# Mutating a nanobody against a cyclophilin TM1367-like protein

The target is a cyclophilin TM1367-like domain-containing protein from Nitrososphaerota.

Target sequence: MRKAVSLEFSELHEKVIIELDDSQSPKTVRAIINNLPIKVTVNRWGDELYTDETPVKAGEENAKSVVSLLDVAYWPEGSALCFFYGLTPISKQGKILPYSPVNIIGRIMSKPTANIQEFLKSVEKTHVSNKVPVTLSQL

Starting nanobody, numbered sequentially along the chain: QVQLQESGGGLVQAGGSLRLSCAASGNIKFLNIMGWYRQAPGKEREFVAAINRGGEAHYADSVKGRFTISRDNAKNTVYLQMNSLKPEDTAVYYCASGKPWYWGQGTQVTVSS

The two are predicted to dock like this:
């Protein structure tokens, strides 16, 4: 099953389309859909965007230690969603390495209206600033 | 909510050692991963090291072999042992929980040549 959802950055006036795909982590994807809409905040970690803790509870499900560009994943250790726009701070030799194993739940299907690096910078906050609010919802 | 308090920064000569500590309090579910980041003047904040509750650690390449992260789960405290310090290690060092969700106020480390 594939299902389009939106990730809305209300303060940045950006909307990103994500295709959920249950082929690798069907229980995780079902749990995500059952909790929509999900209202959380995001931060930047290298070229990964990641959320604070979501209400979704899921264990590892075919979890991966290497991910692909534009993957969307659920991170069981943090109960969080991860959006991979590029290399993380622990990545090696061009491989995108999540902090710890993640369940692949889909892919990013659209670009933000800004350039990718400008978009990532707009999400980044100082160590004391507020996190950027986002809403993940059905289309 | 999580509160993070760093300590142990200071001035040290090149080749010397320092041990940073970070005491954490608050919601334990946000303390599974703790780590250290640093920011030198005029530079972006960069990852240094992180450790999960099970003791699995990650390091930036620039500090591997010189820095060791450890934690005491009973005290909710994370440590950064910094050996063979170089002037390039001069920065404000921040404790963080998660990757990261919460930040401490920072502690200055200055390495003189």

All structures and binding effects here are computed predictions that experiments would need to confirm.

## Asparagine 52 to arginine

The binder's Asn52, in CDR2, only grazes target Glu77 and Tyr99. Which way does binding move with arginine?

Result: Predicted binding stays about flat, so the starting design remains the current lead. Arg52 hydrogen-bonds to the backbone of target Tyr99, and the binder shifts. Binder Glu56 gains a salt bridge to target Lys92, while binder Lys29 loses one to target Glu53. Gains and losses probably cancel.

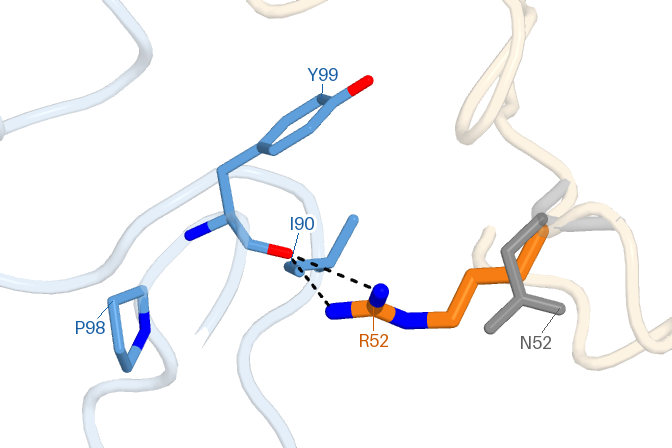
Asparagine 52 (gray, old binder overlaid on the new pose) to arginine (orange), with target Ile90, Pro98 and Tyr99 (blue). Dashes in these pictures mark polar contacts in a single prediction; the description keeps to bonds found in a majority of the models.

## Alanine 50 to glutamate

The binder's Ala50, in CDR2, rests against target Tyr99. What does glutamate do to affinity?

Result: It lowers predicted affinity, and the variant is dropped. No reliable pose emerges, but a charge may be costly to bury against an aromatic ring.

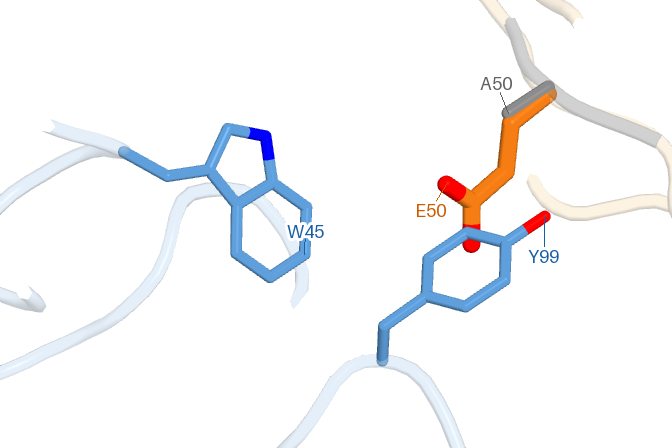
Alanine 50 to glutamate, overlaid on the earlier pose, with target Trp45 and Tyr99.

## Glutamate 56 to leucine

The binder's Glu56, in CDR2, makes no lasting target contact. Would a leucine variant improve on the current lead?

Result: Yes, a large predicted improvement, and it becomes the current lead. Leu56 packs against target Tyr99 and hydrogen-bonds to it through its own backbone. Covering that ring with a nonpolar side chain probably helps. Other contacts rearrange, with binder Trp101 reaching target Val42 and Asn43.

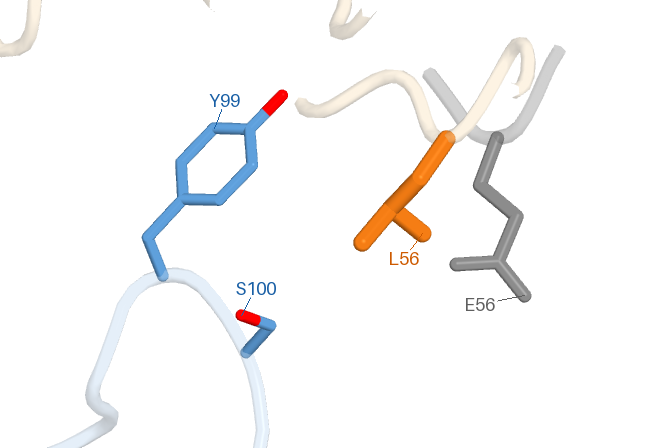
Glutamate 56 to leucine, with target Tyr99 and Ser100.

## Asparagine 32 to proline and isoleucine 33 to lysine

In the binder's CDR1, Asn32 hydrogen-bonds to target Glu77, and Ile33 packs against target Trp75 and Tyr99. How would you rate this pair of mutations?

Result: Very harmful to predicted binding, so neither is kept. The model finds no convincing pose. Proline may distort the loop, and lysine may bury a charge between rings; their effects cannot be separated.

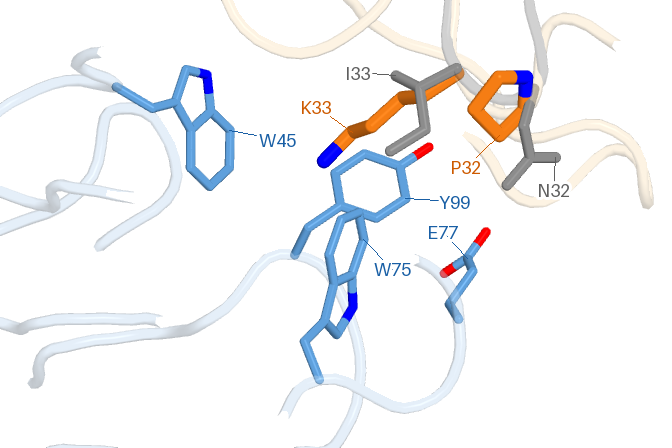
Asparagine 32 to proline and isoleucine 33 to lysine, overlaid on the earlier pose, with target Trp45, Trp75, Glu77 and Tyr99.

## Asparagine 32 to aspartate

The binder's Asn32 still hydrogen-bonds to target Glu77. How does aspartate change binding?

Result: It erodes predicted binding and is discarded. Asp32 holds no stable contact, and binder Leu56 stops packing against target Tyr99. Aspartate lacks asparagine's hydrogen-bond donor and probably repels Glu77.

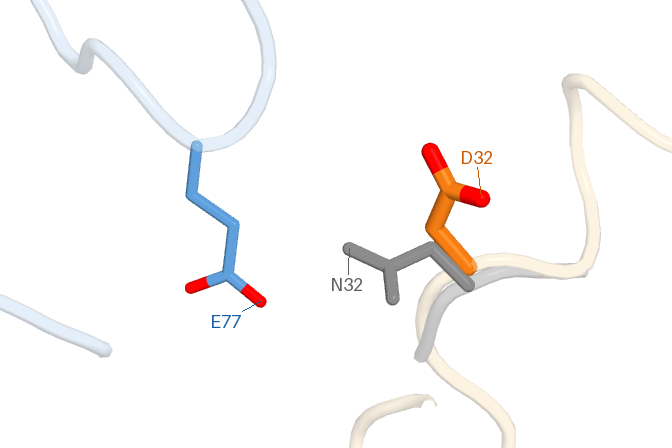
Asparagine 32 to aspartate, with target Glu77.

## Phenylalanine 30 to tyrosine and asparagine 32 to tyrosine

In the binder's CDR1, Phe30 has no consistent target contact, while Asn32 has its bond to target Glu77. Which way does binding move with tyrosine at both positions?

Result: Upward in the prediction, and this variant becomes the current lead. Tyr32 trades the hydrogen bond for packing against target Trp75, while Tyr30 makes no lasting contact. Aromatic packing is a plausible cause, though neither mutation is tested alone.

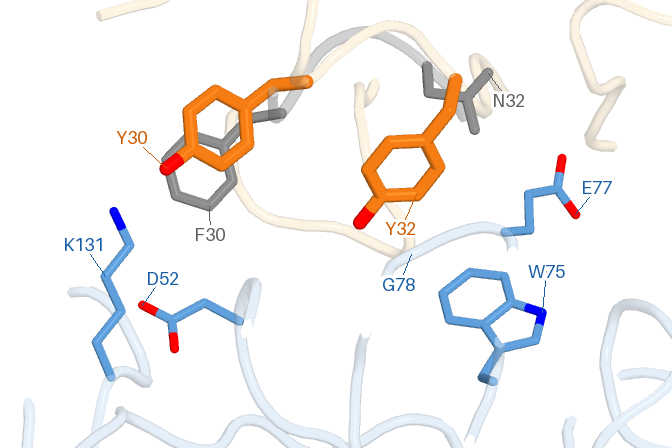
Phenylalanine 30 and asparagine 32 to tyrosine, with target Asp52, Trp75, Glu77, Gly78 and Lys131.

## Histidine 58 to tyrosine

The binder's His58, in CDR2, packs against target Ile90 and Tyr99 and hydrogen-bonds to the latter's backbone. What does tyrosine do to affinity?

Result: Predicted affinity falls sharply, and histidine stays. No dependable pose is found. The larger ring may neither fit nor reproduce histidine's hydrogen bond.

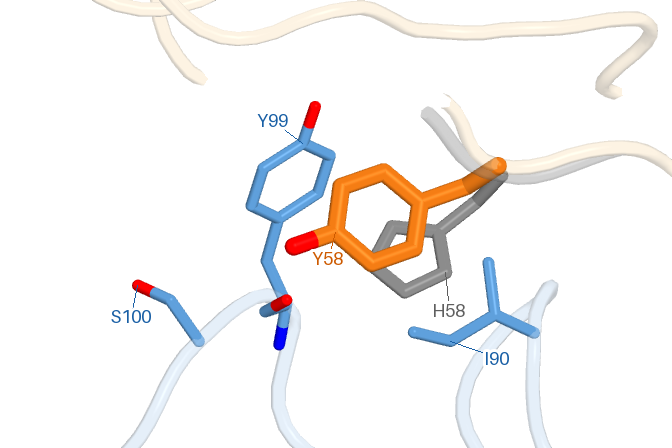
Histidine 58 to tyrosine, overlaid on the earlier pose, with target Ile90, Tyr99 and Ser100.

## Tyrosine 32 to asparagine and tryptophan 101 to phenylalanine

The binder's Tyr32 lies against target Trp75. Its Trp101, in CDR3, touches target Val42, Asn43, Tyr50, Thr51, Asp52 and Lys131. Would a variant with asparagine and phenylalanine, respectively, improve on the current lead?

Result: No, it is a predicted setback and is dropped. Asn32 regains the Glu77 bond but leaves Trp75, Phe101 misses Val42, and CDR2 loses some contact with target Tyr99. Reduced aromatic surface at either position could be responsible.

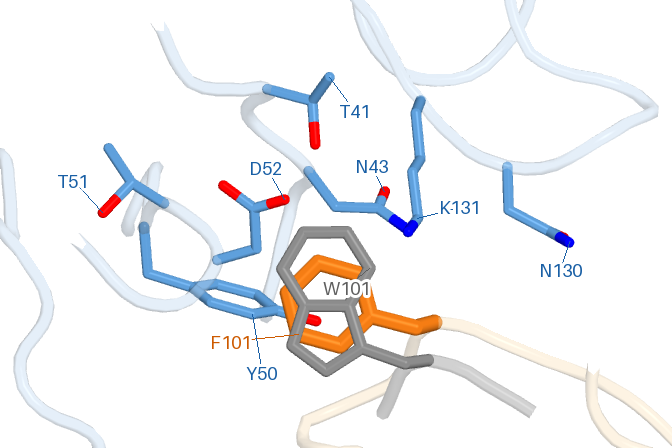
Tryptophan 101 to phenylalanine, with target Thr41, Asn43, Tyr50, Thr51, Asp52, Asn130 and Lys131.

## Proline 100 to tyrosine

The backbone of the binder's Pro100, in CDR3, hydrogen-bonds to target Asn43 and Tyr50. How would you rate tyrosine here?

Result: Strongly harmful, according to the model, so proline stays. The Asn43 bond survives, but the Tyr50 bond goes, and binder Trp101 loses target Lys131. The bulky ring probably pushes the loop out of position.

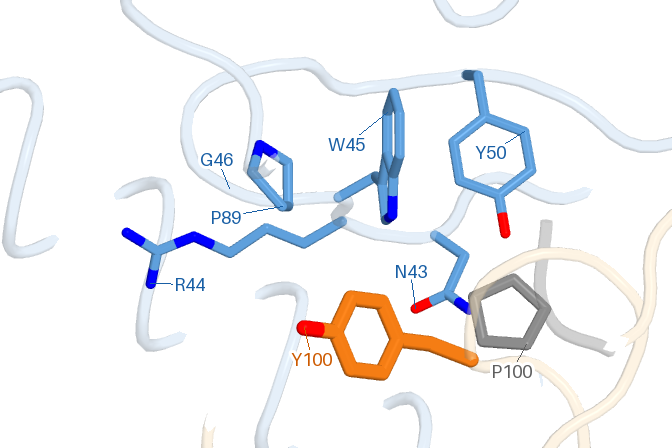
Proline 100 to tyrosine, with target Asn43, Arg44, Trp45, Gly46, Tyr50 and Pro89.

## Tyrosine 32 to aspartate and tyrosine 102 to glutamate

The binder's Tyr32 packs against target Trp75, while its Tyr102, in CDR3, just brushes target Lys131. How do these two acidic mutations change binding?

Result: They severely erode predicted binding, and both are discarded. Glu102 forms a salt bridge with Lys131, but Asp32 sits near the like-charged target Glu77. The binder shifts, bringing its Glu44 near target Glu124 and breaking its Lys29 bridge to target Glu53. Repulsion would fit the earlier aspartate variant, although Glu102 may also contribute.

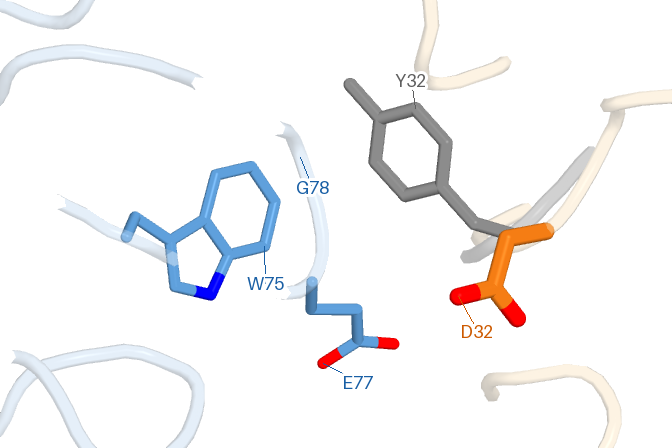
Tyrosine 32 to aspartate, with target Trp75, Glu77 and Gly78.

## Lysine 99 to arginine

The binder's Lys99, in CDR3, lies against target Trp45, Tyr50 and Trp75. It forms a salt bridge with target Glu48 and a backbone hydrogen bond to Tyr50. Which way does binding move with arginine?

Result: Downward in the prediction, so lysine stays. Arg99 keeps all these interactions and adds packing against target Tyr99, so the contacts do not explain the decline. Its broader tip may fit less comfortably.

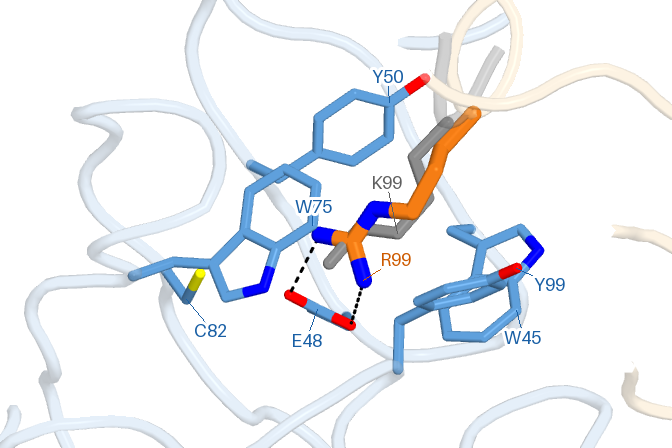
Lysine 99 to arginine, with target Trp45, Glu48, Tyr50, Trp75, Cys82 and Tyr99.

## Alanine 50 to leucine

The binder's Ala50 offers target Tyr99 just a methyl group. What does leucine do to affinity?

Result: Predicted affinity holds about steady, and the current lead is unchanged. Leu50 touches target Trp45 as well as Tyr99. The site seems to accept a medium nonpolar side chain without rewarding it.

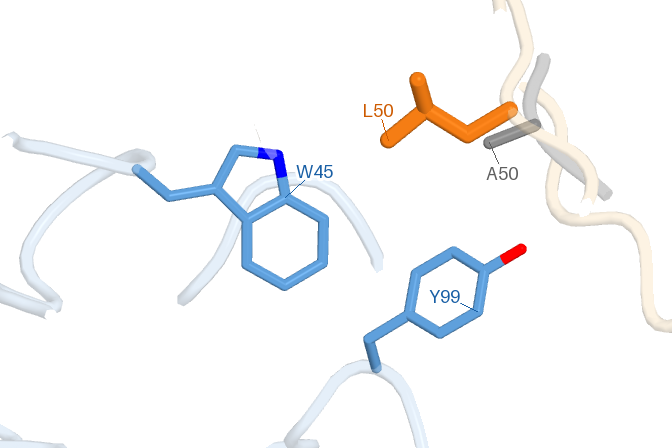
Alanine 50 to leucine, with target Trp45 and Tyr99.

## Alanine 50 to tyrosine

The binder's Ala50 remains against target Tyr99. Would a tyrosine variant improve on the current lead?

Result: No, it is a major predicted setback, and alanine stays. The model cannot place this variant with confidence. A rigid ring probably exceeds the space that accommodates leucine.

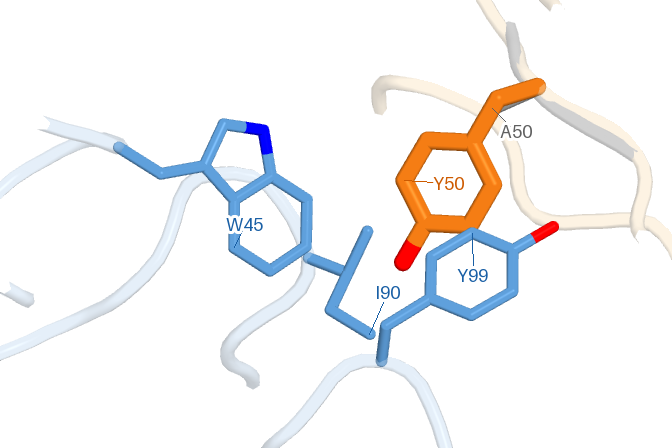
Alanine 50 to tyrosine, overlaid on the earlier pose, with target Trp45, Ile90 and Tyr99.

## Lysine 99 to tryptophan

The binder's Lys99 pairs with target Glu48 amid target Trp45, Tyr50 and Trp75. How would you rate tryptophan here?

Result: Very harmful to predicted binding, and it is not kept. Trp99 touches target Trp45, Tyr50 and Tyr99 but loses Trp75 and the salt bridge. Binder Lys29 also loses its bridge to target Glu53. Taken with the arginine variant, this suggests that the site favors both a positive charge and a slender shape.

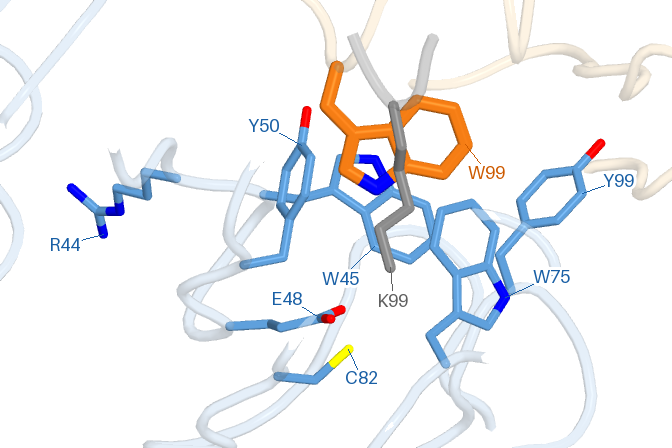
Lysine 99 to tryptophan, with target Arg44, Trp45, Glu48, Tyr50, Trp75, Cys82 and Tyr99.

## Proline 100 to valine

The binder's Pro100 holds target Asn43 and Tyr50 through backbone hydrogen bonds. How does valine change binding?

Result: It boosts predicted binding, and this variant becomes the current lead. Val100 keeps both bonds and adds packing against target Trp45 and Tyr50. A backbone bond to Tyr50 passes from binder Lys99 to Gly98, and binder Trp101 reaches target Thr41. Compact valine probably fills space that cannot take tyrosine.

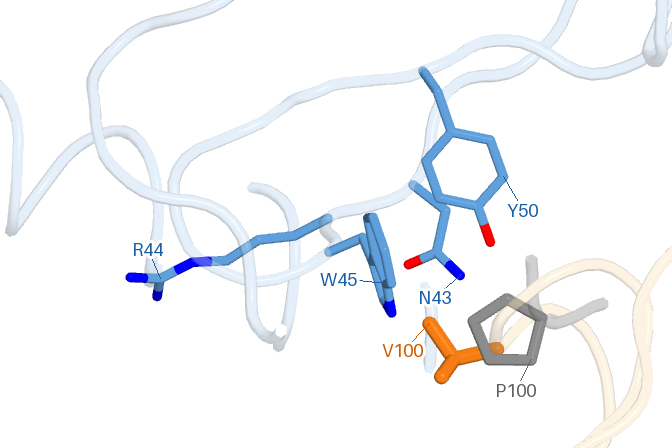
Proline 100 to valine, with target Asn43, Arg44, Trp45 and Tyr50.

## What the predictions favor

The best design carries phenylalanine 30 to tyrosine, asparagine 32 to tyrosine, glutamate 56 to leucine and proline 100 to valine. It has a confidently modelled interface and is predicted to bind far better than the start.

Final sequence: QVQLQESGGGLVQAGGSLRLSCAASGNIKYLYIMGWYRQAPGKEREFVAAINRGGLAHYADSVKGRFTISRDNAKNTVYLQMNSLKPEDTAVYYCASGKVWYWGQGTQVTVSS

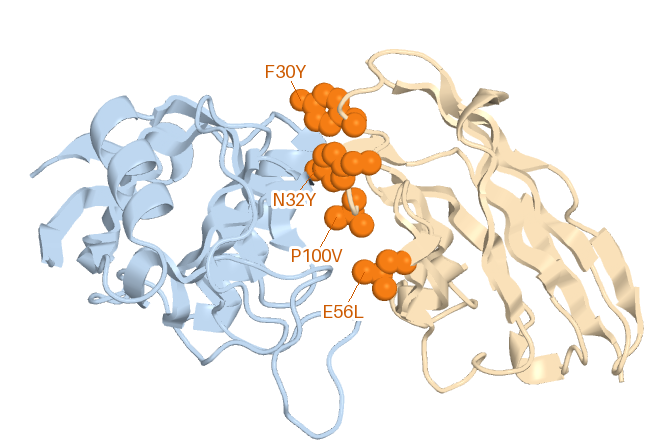
The final complex, with the target pale blue, the binder pale orange and the mutated side chains as orange spheres.

The predictions favor covering the target's aromatic residues with closely fitting side chains. In CDR3, that means lysine at 99 to reach target Glu48 and a compact nonpolar residue at 100 against target Trp45 and Tyr50. Tryptophan at 101 provides broad packing, though it is never mutated alone.

Around target Tyr99, the binder does best with leucine at 56, histidine at 58 and alanine or leucine at 50. Near target Trp75, the favored combination includes tyrosine at binder position 32 and isoleucine at 33.

The predictions argue against acidic residues at binder positions 32 and 50, tyrosine at 50, 58 or 100, and arginine or tryptophan in place of Lys99.